# Mutating a helical minibinder against UPF0122 protein GX834_04245

The binder covers a long, mostly helical surface of its target, where nonpolar side chains lie among lysines and glutamates. That target is UPF0122 protein GX834_04245 from a Clostridiaceae bacterium, possibly just one domain of it, and the binder is a 64-residue minibinder that faces it with two helices.

Target sequence: MNEMIDPESKHLHICTLLDFYGSLLNDKQREMMTLFYYEDLSLFEISQIKNVSRQAVNSGVHRAVLKLEEFDRELNLVEIFSRNEVLKARLEGAIARSSWPEVEQVLSDWQEVEEPGKGIER

Starting binder sequence: MTRKERARQILDEADVEYKRINARIIAVLASDDPDKEEKLRELYEERNELFRYQREVLRELAAA

The two are predicted to dock like this:
């Protein structure tokens, strides 16, 4: 279940999605999202830069967020990366300590990735 | 090469290959390749094969 309960967590989550899937957005969407999420420009500031209404910027950002979320539902790369980084760190520690039973425990927790859904196109 | 050193090598090599495969998945999705769906399926399977290989080799090493 998604644990997006505050604005700071939501912002970080969308930045993470943009890190993984930003190249799947068209150039206009990607630039707008970069300005809003990476550079923290306001909708007003972006509207001035792009010479469009604030409502158009807001709609474009929202639509791009929905696309990013759809990509992740289909590819699951955020979860795969997060899980792998945690397990990799545990495995590195166990290896450094030469704790082979701990290595086996970490490996039992490291699950195979299921094939995601289909049909994501650009 | 010690067991510890070999285990470290396996982990590091697998990490590189995971990152390469995931980058290829994104690149294929970003392309206009008409064979996109088939290429993605092959990449997903390649990632699963890497996982199984890594797990098997490390498990055998840990049991030695």
């Amino acid at each position: 279940m998604n644990e997006m309960i505050d604005p700071e967590s939501k912002h970080l989550h969308i930045c993470t999605l943009l890190d993984f899937y930003g190249s799947l957005l068209n150039d206009k969407q990607r630039e707008m999202m970069t300005l809003f999420y990476y550079e923290d420009l306001s909708l007003f500031e972006i509207s001035q830069i792009k010479n469009v209404s604030r409502q158009a910027v807001n709609s474009g950002v929202h639509r791009a967020v929905l696309k990013l979320e759809e990509f992740d539902r289909e590819l699951n790369l955020v979860e795969i990366f997060s899980r792998n980084e945690v397990l990799k760190a545990r495995l590195e520690g166990a290896i450094a300590r030469s704790s082979w039973p701990e290595v086996e425990q970490v490996l039992s927790d490291w699950q195979e990735v299921e094939e995601p859904g289909k049909g994501i196109e650009r | 090469m010690t067991r510890k050193e070999r285990a470290r090598q396996i982990l590091d090599e697998a990490d590189v290959e995971y990152k390469r495969i995931n980058a290829r998945i994104i690149a294929v999705l970003a392309s206009d390749d008409p064979d996109k769906e088939e290429k993605l399926r092959e990449l997903y399977e390649e990632r699963n094969e890497l996982f199984r290989y890594q797990r098997e080799v490390l498990r055998e090493l840990a049991a030695a």

All structures and binding outcomes here are computed predictions, and none comes from an experiment.

Each round mutates the best design so far and is compared with it. Mutations always refer to the binder.

## Round 1: A62R

A62R is expected to reduce affinity. Near the end of helix 2, A62 rests against target W100, V103 and E104. Arginine might seem a good partner for E104, but the variant cannot be placed on the target with confidence. A long, charged side chain may fit poorly beside the tryptophan and valine.

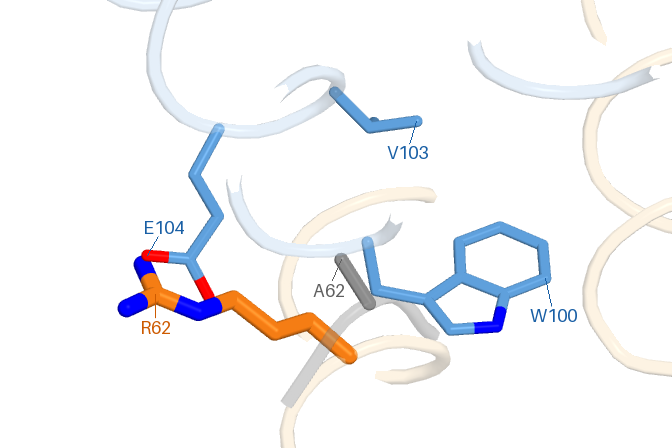
A62R, with the variant laid onto the earlier design's pose, is shown near target W100, V103 and E104, with the old side chain gray, the new one orange and target residues blue. Throughout, dashed lines are the polar contacts of just the one model drawn; a bond that most other predictions lack is treated as absent in the text.

## Round 2: K4L+R41W+R55H

With K4L+R41W+R55H, predicted binding is weaker. In helix 1, K4 lies against target I95 and A96 and hydrogen-bonds to the A96 backbone. In helix 2, R41 has no steady contact and R55 only grazes target L107 and W110. Leucine cannot supply a side-chain hydrogen bond, but the variant has no reliable pose, and any of the three mutations could be responsible.

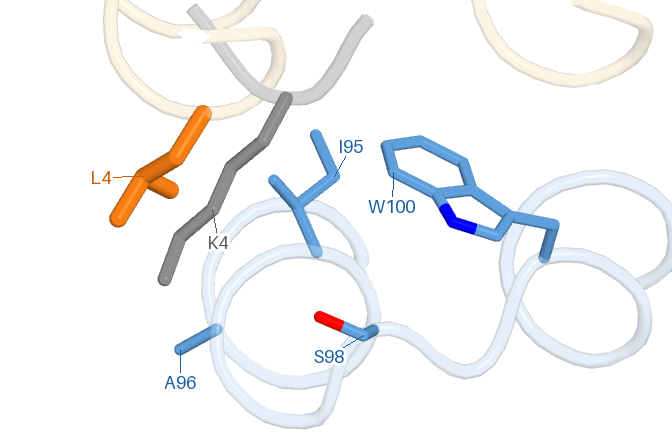
K4L is shown with target I95, A96, S98 and W100.

## Round 3: L11M+A30V+A62S

The L11M+A30V+A62S variant is expected to be a weaker binder. In helix 1, L11 packs against target L91 and E92, while A30 brushes S23 and L24; A62 sits by target W100. The mutations add flexibility, bulk and polarity, respectively. The modelled placement is too uncertain to show which matters.

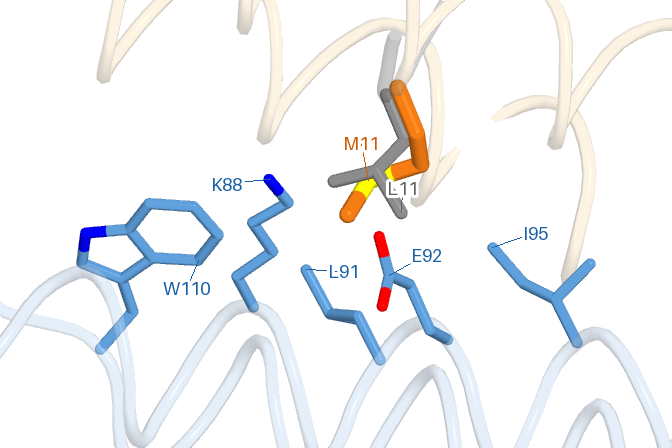
L11M is shown with target K88, L91, E92, I95 and W110.

## Round 4: R3I

R3I is predicted to be harmful. At the start of helix 1, R3 lies against target W100, and arginine's long chain and flat, charged tip generally suit an aromatic ring. Short, branched isoleucine may not reproduce that fit, although no dependable pose emerges to confirm this.

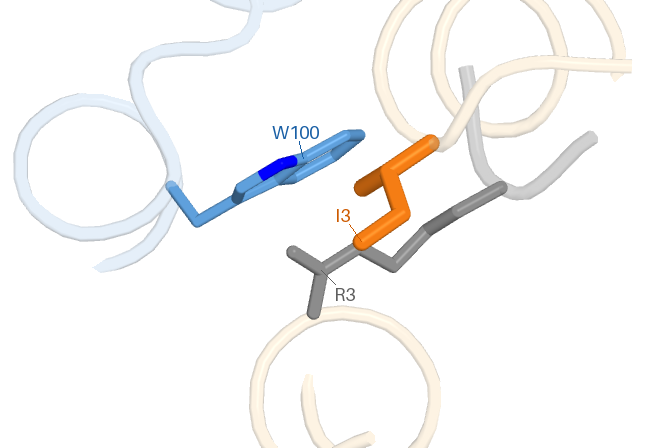
R3I, with the variant laid onto the earlier design's pose, is shown beside target W100.

## Round 5: A14Y

A14Y is expected to enhance affinity greatly. A14, midway along helix 1, has no steady contact with the target. Tyrosine reaches across to pack against target W110 and hydrogen-bond to N84, so it probably fills space that alanine leaves empty. The gain comes even though binder L29 loses its packing on target L24, and binder Q54 on W110. A14Y is carried forward.

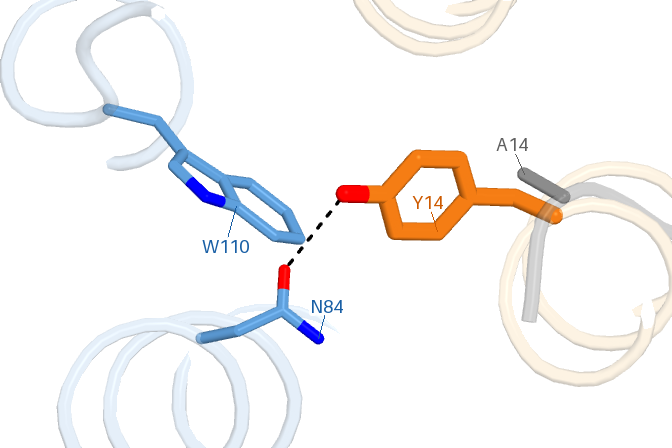
A14Y is shown with target N84 and W110.

## Round 6: L11N

Predicted binding is much weaker with L11N. In the best design so far, L11 packs against target K88, L91 and E92. Leucine suits both L91 and the nonpolar stems of the charged residues. Asparagine is similar in size but polar, and the model no longer settles on a trustworthy pose, which suggests a need for nonpolar packing here.

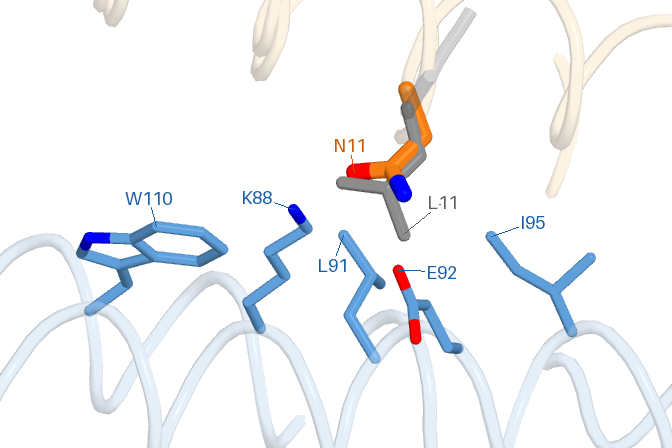
L11N is shown with target K88, L91, E92, I95 and W110.

## Round 7: A30G

A30G is predicted to be helpful. A30 only skims target S23 and L24, and glycine keeps just a light touch on L24. The gains appear nearby, where binder I25 now packs on target L75, and binder L29 on L24 and F71. Removing the methyl group may let this end of helix 1 settle against the nonpolar patch. A30G joins A14Y in the best design so far.

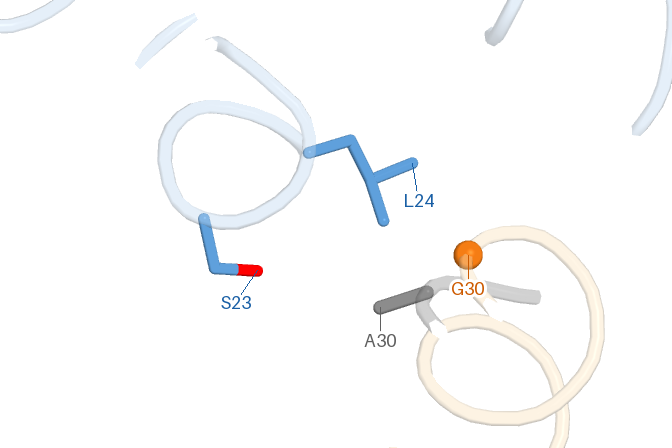
A30G is shown with target S23 and L24.

## Round 8: A62Y

A62Y is expected to give a weaker binder. Like alanine, tyrosine packs on target W100 and V103, but it trades E104 for I95, and binder A7 loses its contact with W100. The ring may disturb the packing around this tryptophan. Together with A62R, the result suggests that extra bulk is unwelcome here.

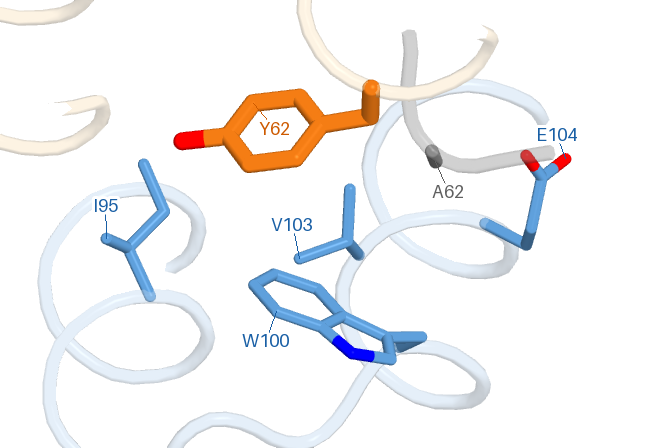
A62Y is shown with target I95, W100, V103 and E104.

## Round 9: L11M+Y18A+F51Q

L11M+Y18A+F51Q is expected to reduce affinity sharply. M11 keeps target L91 and E92 and exchanges K88 for I95. In helix 1, Y18 packs on target N84, whereas A18 has no steady contact. In helix 2, F51 packs on target W110 and Q111, whereas Q51 only grazes W110 and E114. The hydrogen bond from binder Y14 to N84 also disappears. Thinner packing across both helices is a plausible cause, but the mutations cannot be judged separately.

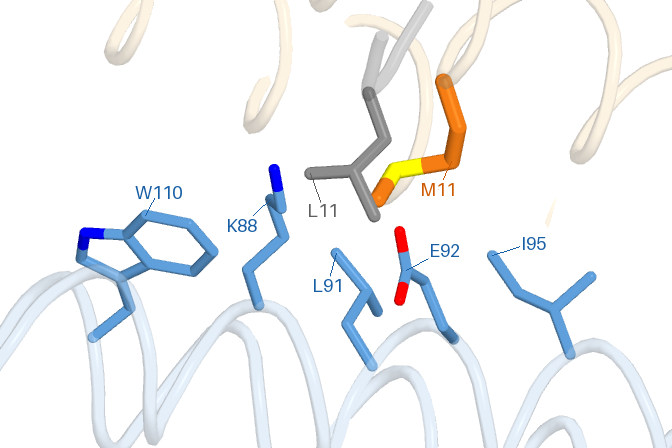
L11M is shown with target K88, L91, E92, I95 and W110.

## Round 10: F51N

With F51N, predicted binding is stronger. Asparagine gives up phenylalanine's packing on target W110 and Q111, and instead lies against E114 and hydrogen-bonds to it. Binder R55, a helical turn away, now packs on W110 and forms salt bridges with target E114 and E115. A small polar residue seems to suit this acidic stretch and may make room for the arginine. Glutamine, tested only alongside other mutations in round 9, does not form that hydrogen bond. F51N is kept.

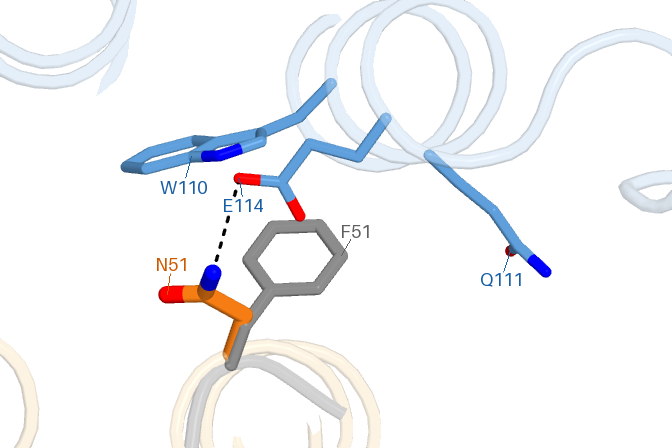
F51N is shown with target W110, Q111 and E114.

## Round 11: L11H

L11H is predicted to be very harmful. Leucine's packing against target K88, L91 and E92 gives way to a complex with no reliable arrangement. Histidine is flat and polar, and probably a poor substitute for an aliphatic side chain. As with asparagine, the inference is that this site favors leucine's shape and nonpolar surface.

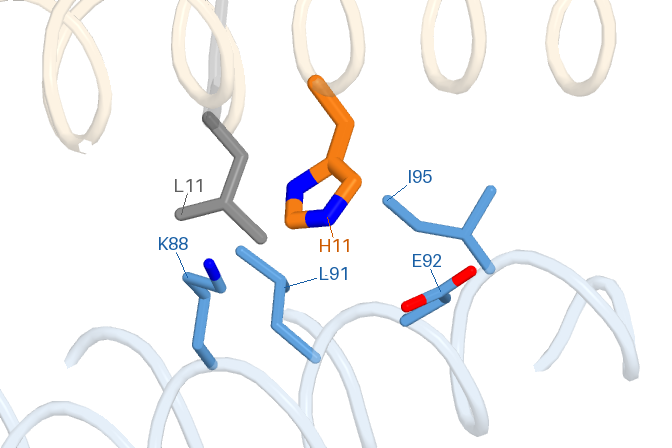
L11H is shown with target K88, L91, E92 and I95.

## Round 12: Y18F+I25K+E37Q

Y18F+I25K+E37Q is expected to enhance affinity. Y18 packs only on target N84, while F18, lacking the hydroxyl, also reaches the nonpolar I80 and F81. K25 retains isoleucine's contact with target L75 and adds a salt bridge to E115. In helix 2, E37 has no steady contact, and neutral Q37 lightly touches target E74.

Elsewhere, binder N22 gains packing on target F81, binder L11 trades K88 for I95, and binder Y14 loses its hydrogen bond to N84. Better packing and charge matching could both contribute, so no single mutation earns the credit. All three are carried forward.

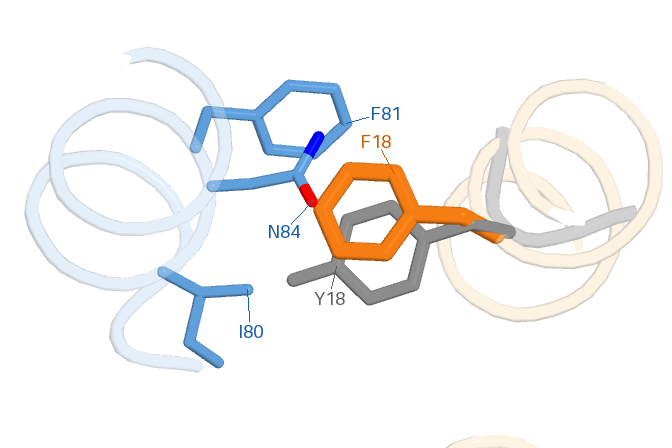
Y18F is shown with target I80, F81 and N84.

## Round 13: D15A+F18N+Y44F

D15A+F18N+Y44F is predicted to be harmless, leaving affinity about the same. In helix 1, A15 loses aspartate's salt bridge to target K88. N18 gives up the ring's packing on I80 and F81 and scarcely reaches N84. In helix 2, Y44 lies against target E115 and K118, whereas F44 lies against L75, E115 and P116.

Binder Y14 regains its hydrogen bond to N84 but leaves W110, while binder L40 and R47 gain packing on target L75 and I80, respectively. Gains may offset losses, and neither D15 nor F18 appears indispensable. The best design so far is unchanged.

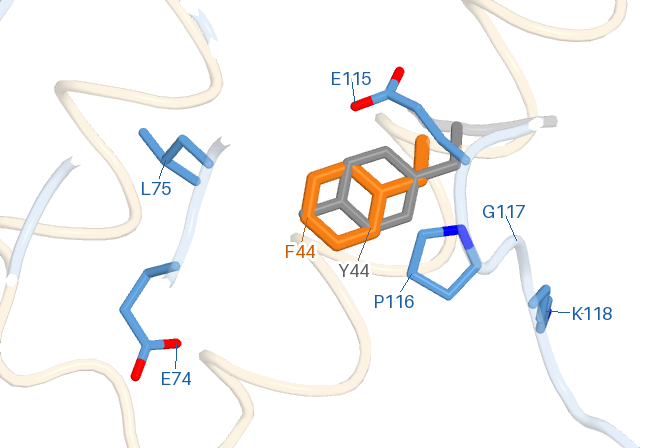
Y44F is shown with target E74, L75, E115, P116, G117 and K118.

## Round 14: R3Q+Y44H+A62D

R3Q+Y44H+A62D is expected to make a weaker binder. Q3 keeps arginine's contact with target W100, but H44 loses tyrosine's packing on E115 and K118. D62 retains W100 and loses V103, bringing a negative charge to a largely nonpolar spot. Binder A7 also leaves W100, and the salt bridges from binder K25 to target E115 and binder R47 to target E112 vanish. New packing by binder R55 and L61 apparently does not compensate, though the cause cannot be narrowed to one mutation.

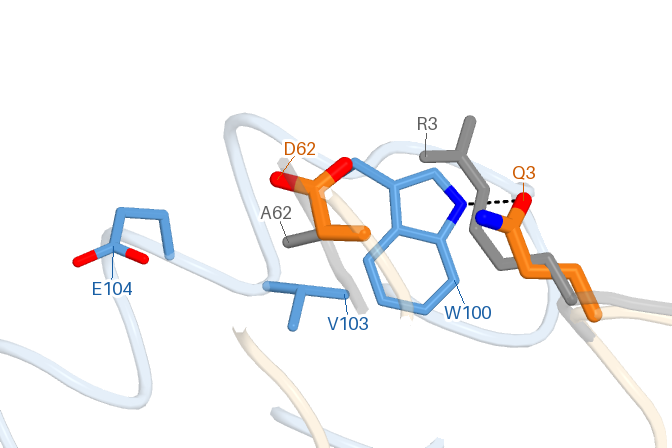
A62D and R3Q are shown with target W100, V103 and E104.

## Round 15: F18V+L40F+L58E

Predicted binding is far weaker with F18V+L40F+L58E. V18 loses target I80 and F81 and only brushes N84. In helix 2, F40 packs on target L75, which L40 hardly reaches. L58 lies against target L91 and L107, whereas E58 keeps only L107. The binder shifts, pulling R3 away from target W100 and K4 away from A96.

Since round 13 tolerates losing the ring at position 18, a charge placed among leucines at position 58 is a reasonable suspect, but it is not tested alone.

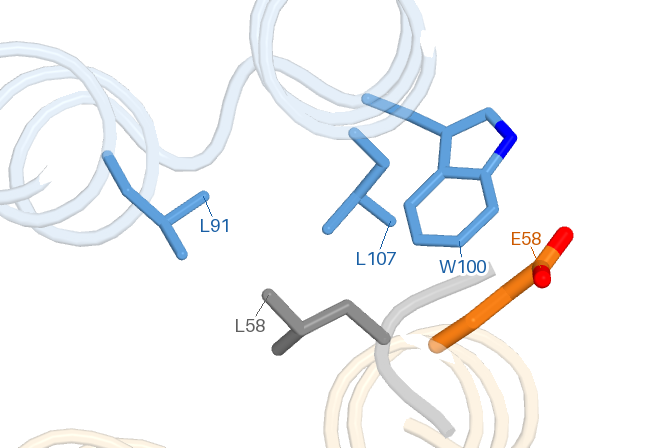
L58E is shown with target L91, W100 and L107.

## Round 16: Q37H

Q37H leaves predicted binding essentially unchanged. Glutamine and histidine both make only glancing contact with target E74, so this position probably contributes little with either. Q37 stays.

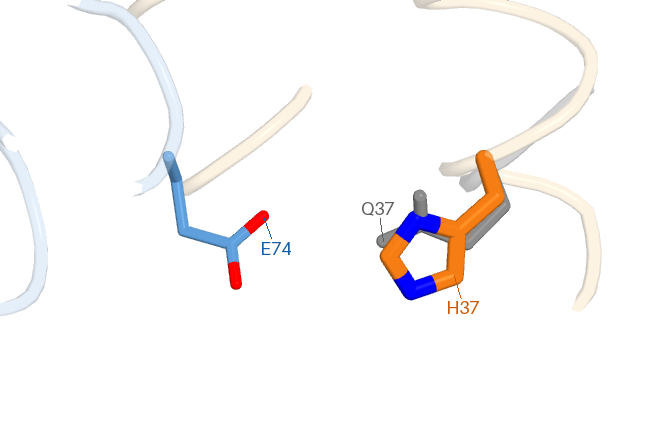
Q37H is shown beside target E74.

## The resulting design

The best design overall comes from round 12 and carries A14Y+Y18F+I25K+A30G+E37Q+F51N. It is expected to be a much stronger binder than the starting design, and its interface is modelled with confidence.

Final binder sequence: MTRKERARQILDEYDVEFKRINARKIAVLGSDDPDKQEKLRELYEERNELNRYQREVLRELAAA

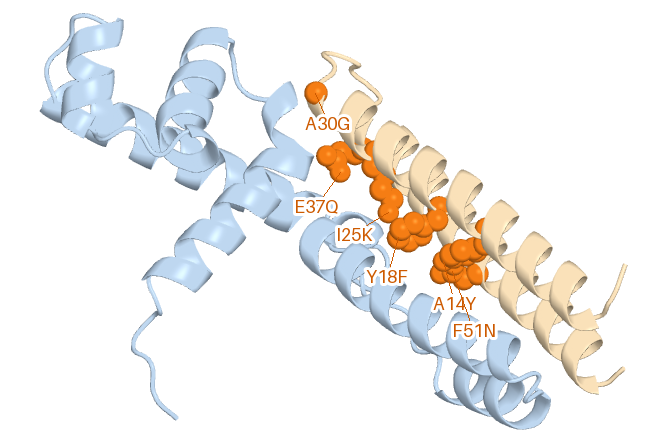
The whole final complex is shown with the target pale blue, the binder pale orange and the side chains that differ from the start as orange spheres.

## What this target wants from a binder

The predictions favor nonpolar packing along the middle of the interface: binder L11 against target L91, E92 and I95, and binder L58 against L91 and L107. The largest predicted gain from one mutation comes from tyrosine at binder position 14, which reaches target W110. Binder F18 covers target I80 and F81, although it appears replaceable when other contacts adjust.

Around target W100, the predictions favor keeping binder R3 and the small A7 and A62, with K4 hydrogen-bonding to the target's A96 backbone. At the other end, they favor glycine at binder position 30, next to the packing of I26 and L29 on the patch formed by target L24, F71, L75 and L77.

Along the target's acidic tail, they favor polar and positive partners. In the final model, binder N51 hydrogen-bonds to target E112 rather than E114, and binder K25, R47 and R55 form salt bridges with E112 or E115.

The clearest things to avoid, by these predictions, are polar residues at binder position 11, bulky ones at 62 and isoleucine at 3. A negative charge at 58 or 62 also looks unfavorable, though that evidence comes only from combined mutations.